The site on the bacterial Thoeris protein ThsB (a TIR-like domain-containing protein) posed a mixed chemical problem: tryptophans and aliphatic side chains lay close to acidic and basic groups, so a binder had to cover nonpolar surface while accommodating charge. Variants of a 79-residue minibinder were each compared with the best design so far, called the reference. None was made or assayed, and all structures and binding outcomes were computed.

Target sequence: MINSYLRPCTYIAADWDSDSNAVQIIQKWNTDYRKSMSFKDAHDLVQARDNSLNCSIKASLSSRLDESHKFILIVGNNTKTVRSGSCQYCGSLNSYKHYCVRGHSTDYRSYIDFECEKAVRNGLQIVVLYNSGLIDKGKCPDIVKWKGTHKEMWSWSEYQWVWDYNKITTAIGE

Starting binder sequence: MEKLKRAAKAALRLLNEEGVDGDRDVEQDLPNGLVLQIKAEPAESGDGELSYDPIDVKVINLNDDDDDDDNAIFFKVSQ

This is the structural model for those sequences.
């Protein structure tokens, strides 16, 4: 069996509406400093498949997580409360009977909750990065709150908070 | 000590800028193996504005392996 068990990708989960800046800086550094991370995430999949059922999107996310060895969660103010991906808001949900009218299993997890649970179940290396100058575990989804490496992404530079390249890349292992 | 107080004040300002939303228990890595820890709770000023009141501010030295956890430095920060 050749390298079929090698999982070369790095998966990034985030609330893109609120925290895209943190994802973008990591992606920019990956390019600018010629790092070898191959990123997977939910954002482009969700944008490209507006009419897809949330459960179908989650199946595709599961496949992307199966190709990954490292899971980066960006934690911001809305990470725990965002409900994008929950079957509660899927048009095929029968809310009286709590089932999908198309026969799929119901899944009330947001995409972020789903990603975190799959990353833990797959044994990925967990890295939690706070889009802040502070680590605030109260903002972190419970399943990863006490797992892996947790670091704040900003440091105080005299009169302003700045992205801390070295802290972040050390936490990521790059 | 004054560097640690400035770091704590910067952290408290950041908490207030992020918005008052219940009690906060946060930390920040500092150089040389130090960790700043802040516990803060909402407080209302006389004009009704909400801000965080720091109820516990301490610095822990992760490199200190003394057999005594009392090596934490506690101090008061005013805004």
């Amino acid at each position: 069996m050749i390298n079929s068990y090698l999982r070369p990708c790095t998966y990034i989960a985030a609330d893109w509406d609120s925290d895209s800046n943190a994802v973008q800086i990591i992606q920019k550094w990956n390019t600018d400093y010629r790092k070898s991370m191959s990123f997977k995430d939910a954002h482009d999949l969700v944008q490209a498949r507006d009419n897809s059922l949330n459960c179908s999107i989650k199946a595709s996310l599961s496949s992307r997580l199966d190709e990954s060895h490292k899971f980066i969660l960006i934690v911001g103010n809305n990470t725990k409360t965002v409900r994008s991906g929950s079957c509660q808001y899927c048009g095929s949900l029968n809310s009286y009977k709590h089932y999908c009218v198309r026969g799929h299993s119901t899944d009330y997890r947001s995409y972020i909750d789903f990603e975190c649970e799959k990353a833990v179940r797959n044994g990925l290396q967990i890295v939690v990065l706070y889009n802040s100058g502070l680590i605030d575990k109260g903002k972190c989804p419970d399943i990863v709150k006490w797992k892996g490496t947790h670091k704040e992404m900003w440091s105080w530079s005299e009169y302003q908070w700045v992205w801390d390249y070295n802290k972040i890349t050390t936490a990521i292992g790059e | 000590m004054e560097k640690l107080k400035r770091a704590a004040k910067a952290a408290l300002r950041l908490l207030n800028e992020e918005g008052v939303d219940g009690d906060r228990d946060v930390e920040q890595d500092l150089p040389n193996g130090l960790v700043l820890q802040i516990k803060a709770e909402p407080a209302e000023s006389g004009d009704g504005e909400l801000s965080y009141d720091p109820i516990d501010v301490k610095v822990i030295n992760l490199n200190d392996d003394d057999d005594d956890d009392d090596n934490a430095i506690f101090f008061k920060v005013s805004q």

In the starting model, the binder's first helix placed A10 against target W156, L14 against target G133, L134, W154 and W161, and L15 against target L134. Binder E18 hydrogen-bonded to target S132 and formed a salt bridge with target K139. On the binder's first strand, R24 paired with target D136, V26 lay against target L134 and D136, and residues 27 to 29 ran alongside the target.

Upon E27F+Q28H+D29Y, the complex was predicted to form far less readily. In the reference, binder E27 had shared a backbone hydrogen bond with target I135, Q28 had bonded to the backbone of target G133, and D29 had formed a salt bridge with target K151. The variant could not be placed reliably, and no single mutation could be blamed.

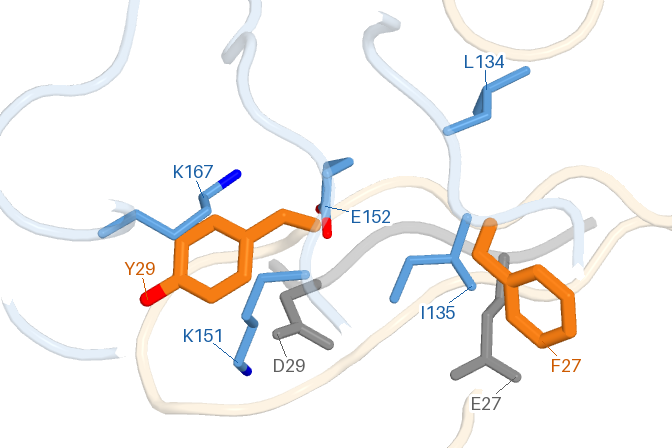
D29Y and E27F are overlaid on the reference pose near target I135, K151 and E152, with old side chains gray, new ones orange and target residues blue. Each close-up shows one of several predicted models, with close polar atoms joined by dashes; the text counts only contacts that most of the models share.

One would expect the Q28M variant to bind more tightly than the reference. Methionine gave up the hydrogen bond to target G133, kept the contact with W161 and added one with L134, suggesting that a flexible nonpolar side chain suited this hydrophobic spot. Binder A10 also reached target W161 and binder D29 settled against target E152, although binder E18 lost its bond to target S132. This variant became the reference.

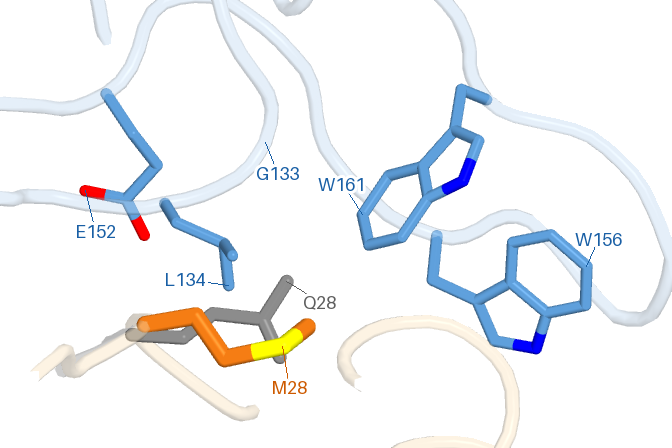
Q28M is shown with target G133, L134 and W161.

Against the target, L15M+G22E+E27A made for a better predicted binder. Binder M15 touched target L134 as leucine had, and loop position 22 made no lasting contact before or after. A27 no longer rested against target I135 but retained the backbone bond. Binder E18 regained target S132, while binder A10 lost target W161. The gain could not be assigned to one mutation, and all three were carried forward.

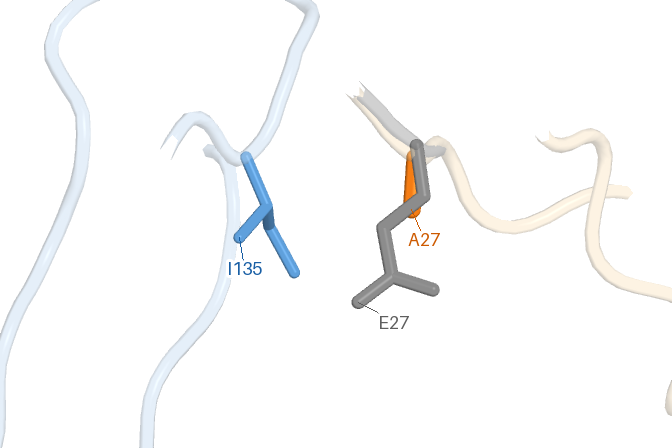
E27A is shown beside target I135.

Against the reference, D29S+L34Y+E44D was predicted to leave a much poorer binder. Serine replaced the salt bridge to target K151 with hydrogen bonds to K151 and E152. Positions 34 and 44, on the binder's second strand, had no persistent target contact in either design. The lost charge pair may have mattered, but so may changes away from the interface.

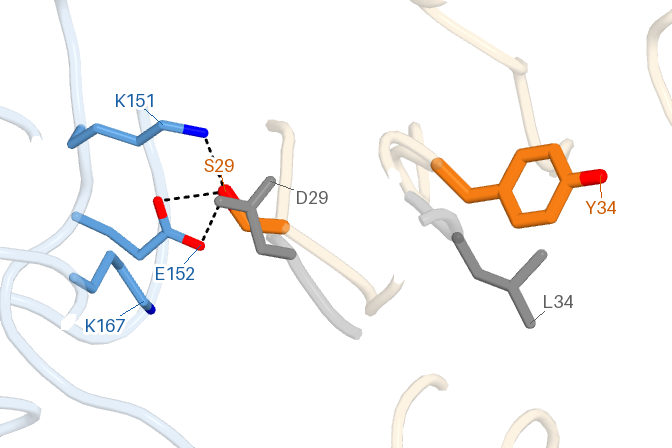
D29S and L34Y are shown with target K151, E152 and K167.

Upon L14V+A27V+D29Y, the modelled complex formed far less readily. The binder shifted, and the shorter V14 kept target L134 and W161 but lost G133 and W154. V27 preserved the backbone bond, whereas Y29 lay against target I135 and E152 without the salt bridge to K151 or the backbone bond to E152. Losses on either the helix or the strand could have been responsible.

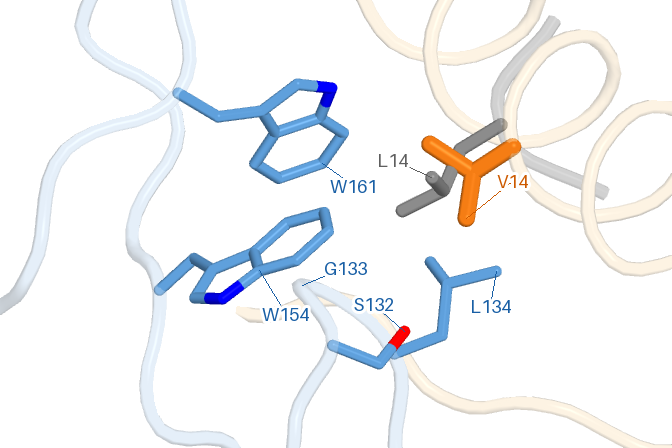
L14V is shown among target G133, L134, W154 and W161.

The A27M variant would be expected to bind about as tightly as the reference. Like alanine, methionine engaged target I135 only through the backbone, so its extra length appeared to offer nothing. A27 was retained.

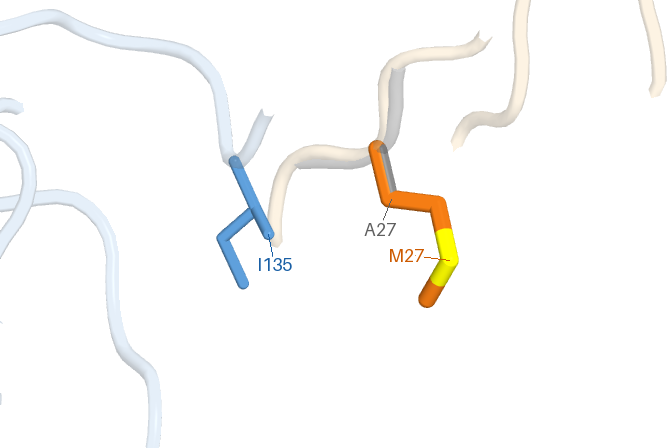
A27M is shown beside target I135.

E17A made for an essentially unchanged binder in the prediction. Neither side chain at this helical position engaged the target consistently, which probably explained why the charge could be removed. The mutation was not adopted.

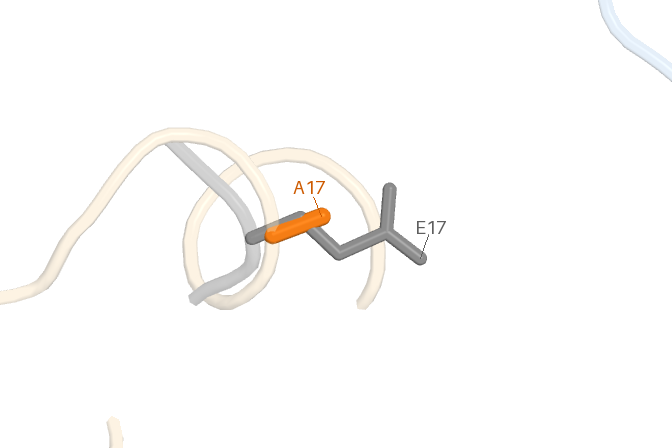
E17A is shown with no target residue close enough to draw.

Against the reference, E18Q was predicted to leave binding about the same. Glutamine kept the hydrogen bond to target S132 and touched target N77, but the salt bridge to target K139 disappeared, as did the contact of binder L14 with target G133. A neutral polar group therefore seemed adequate here, though E18 stayed in the reference.

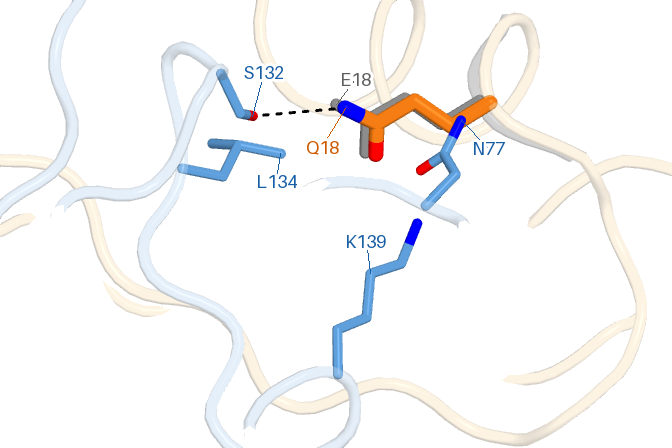
E18Q is shown with target N77, S132 and K139.

Upon A11S+L14Q+R24Y, predicted complex formation fell sharply. No dependable binding geometry emerged. The mutations put polar groups at binder position 11, which had grazed target L134 and W161, and at position 14, which had nestled against the same residues. They also removed the charge that paired binder R24 with target D136. Each was a plausible cost, but none was isolated.

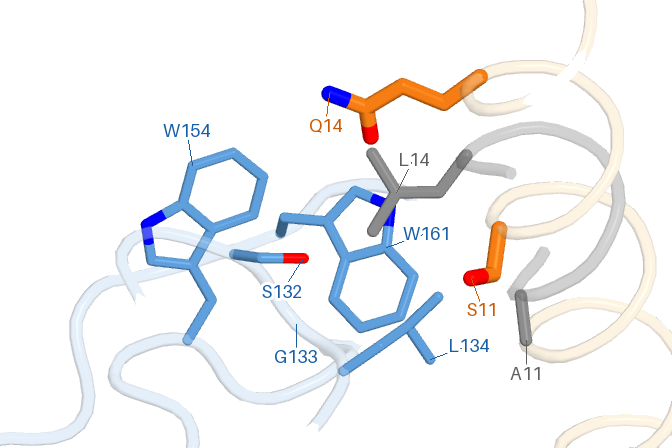
L14Q and A11S are overlaid on the reference pose near target L134, W154 and W161.

One would expect the L34Y variant to bind far more weakly than the reference. Neither residue at this second-strand position held a target contact. Binder M15 lost target L134 and binder A10 gained target W161, changes too modest to explain the result clearly. The larger, more polar ring may have disturbed the binder's own packing. L34Y alone could thus have accounted for the decline of D29S+L34Y+E44D, leaving the effect of serine unresolved.

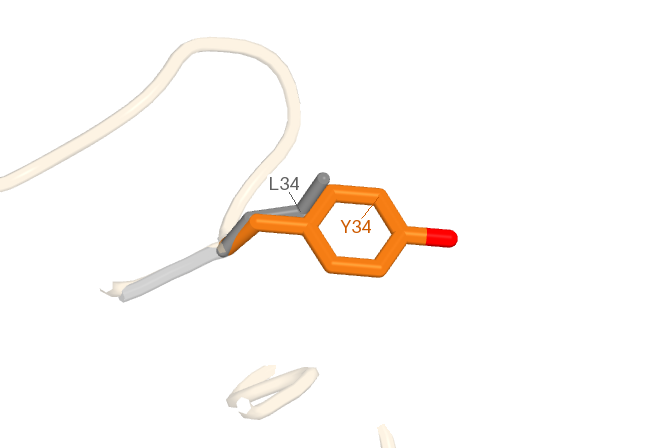
L34Y is shown with no target residue within drawing range.

Against the target, A11L made for a much worse predicted binder. Alanine had only brushed target L134 and W161, and with leucine the model found no trustworthy pose. The light contact probably reflected a tight space, in the binder or at the interface, that could not take a larger side chain.

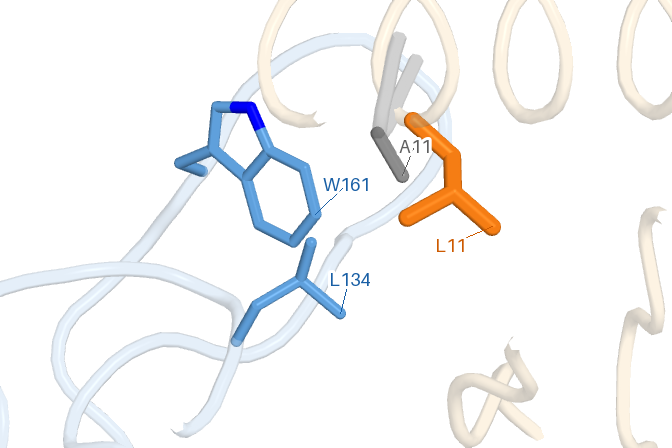
A11L is shown with target L134 and W161.

Against the reference, D29G was predicted to leave a poorer binder. Glycine kept the backbone bond to target E152 but lost both the packing against it and the salt bridge to target K151. Aspartate thus appeared useful despite its proximity to the like-charged E152, although glycine's flexibility may also have loosened the strand.

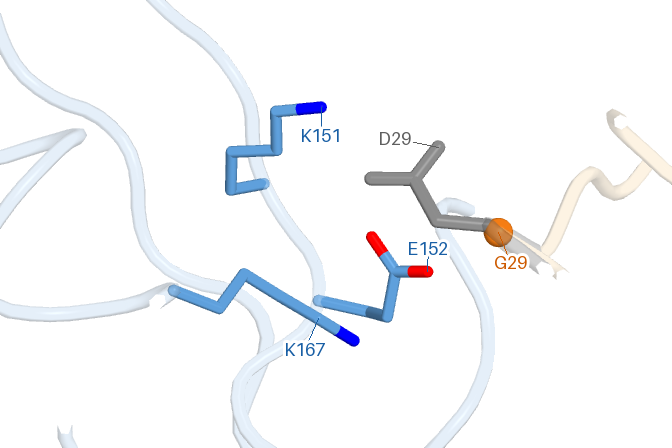
D29G is shown with target K151, E152 and K167.

Upon R6Y+A10Y+D29K, the complex was computed to form much less readily. Its geometry was too uncertain to assign contacts. Binder R6 had only skimmed target W156 and E158, but A10 had sat directly against W156, where tyrosine may have been too bulky. Lysine at position 29 reversed the charge that had complemented target K151. These effects could not be separated.

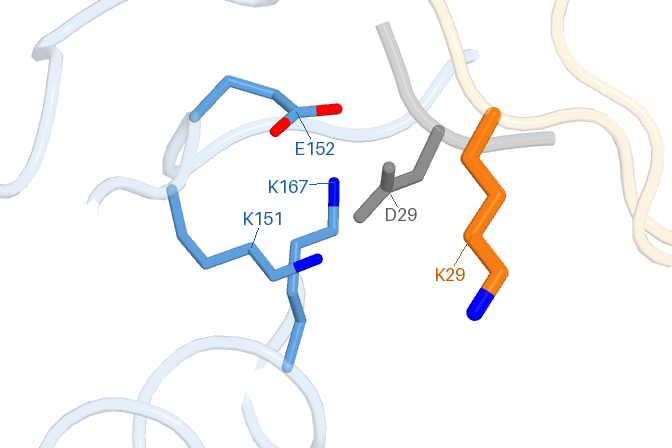
D29K is overlaid on the reference pose near target K151, E152 and K167.

The K3R+R13F+L14Y variant would be expected to bind far more weakly than the reference. It too lacked a credible pose. Binder K3 and R13 had been marginal to the interface, near target E158 and W156 respectively, whereas L14 had been central. Crowding by tyrosine was a reasonable suspicion, but the accompanying mutations left it unproven.

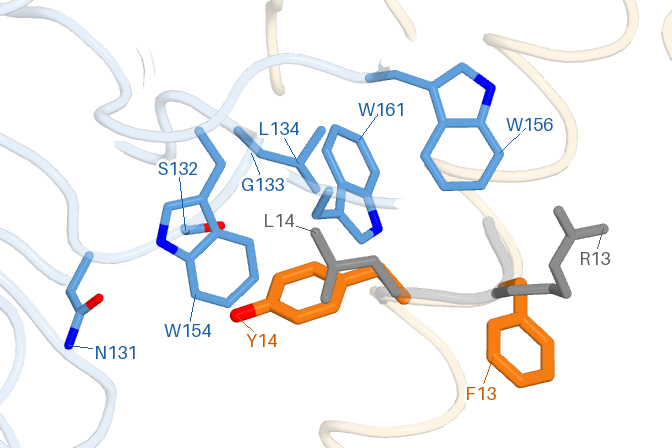
L14Y and R13F are shown with target L134, W154, W156 and W161.

V26I+A27Q+M28K made for a far worse binder in the prediction. Binder I26 and Q27 reproduced the contacts of their predecessors. K28 still touched target L134 and W161, and added hydrogen bonds to target G133 and W154 and a salt bridge to E152. However, it brought positive charge into a hydrophobic spot near target K167, while binder M15 and D29 lost their packing against target L134 and E152. Desolvation and repulsion may have outweighed the new bonds, though M28K was not examined alone.

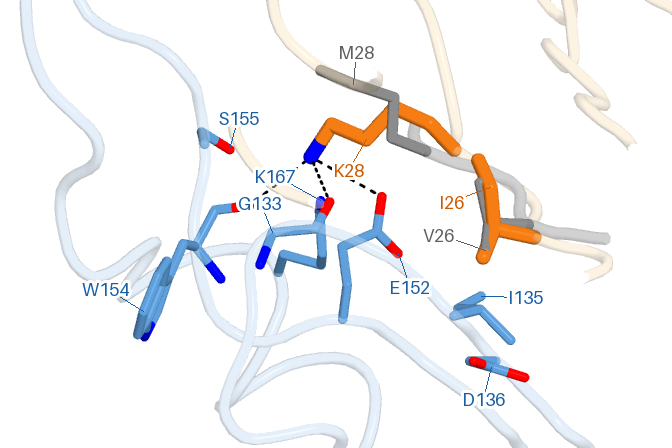
M28K and V26I are shown with target G133, D136, E152, W154 and K167.

Against the reference, A27V was predicted to leave binding essentially unchanged, and it was not kept. Valine maintained the backbone bond to target I135 and added no contact. This pointed to L14V, D29Y or both as the likelier source of the decline in L14V+A27V+D29Y.

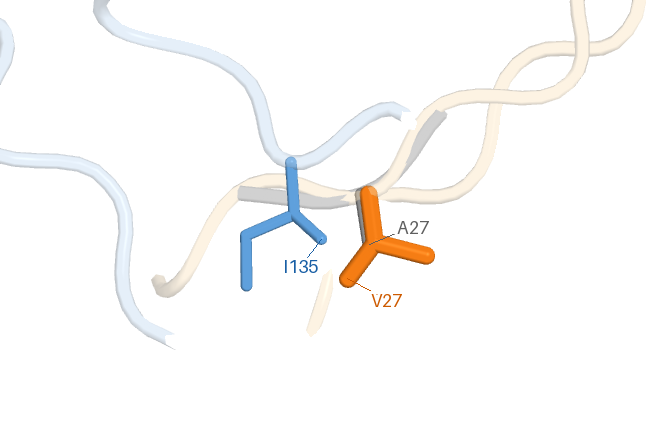
A27V is shown beside target I135.

The best design overall carried L15M+G22E+E27A+Q28M. It was predicted to bind far better than the starting design, and its interface was modelled with confidence.

Final binder sequence: MEKLKRAAKAALRLMNEEGVDEDRDVAMDLPNGLVLQIKAEPAESGDGELSYDPIDVKVINLNDDDDDDDNAIFFKVSQ

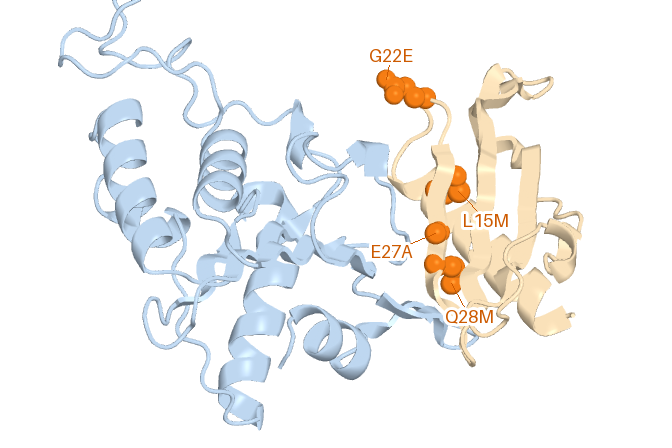
The whole final complex is shown with the target pale blue, the binder pale orange and the side chains of L15M+G22E+E27A+Q28M as orange spheres.

Overall, the predictions favored a binder that covered target L134 and W161 with nonpolar side chains of the right size. Methionine at binder position 28 was the only individually demonstrated gain. Leucine at position 14 belonged to every favorable design, although its replacements were all made alongside other mutations. Binder M15 and V26 completed the cover of target L134, and alanine suited positions 10 and 11 beside the target's tryptophans.

Around this patch, the predictions favored aspartate at binder position 29 opposite target K151, and the best design retained R24 opposite target D136. Position 18 accepted glutamate or glutamine, both bonding to target S132. Position 27 contributed its backbone bond to target I135 and tolerated alanine, valine or methionine. The predictions argued against leucine at position 11, glycine at 29 and tyrosine at 34, even though that last position lay off the interface, and more tentatively against resizing L14 or placing polar or charged groups at positions 14 and 28.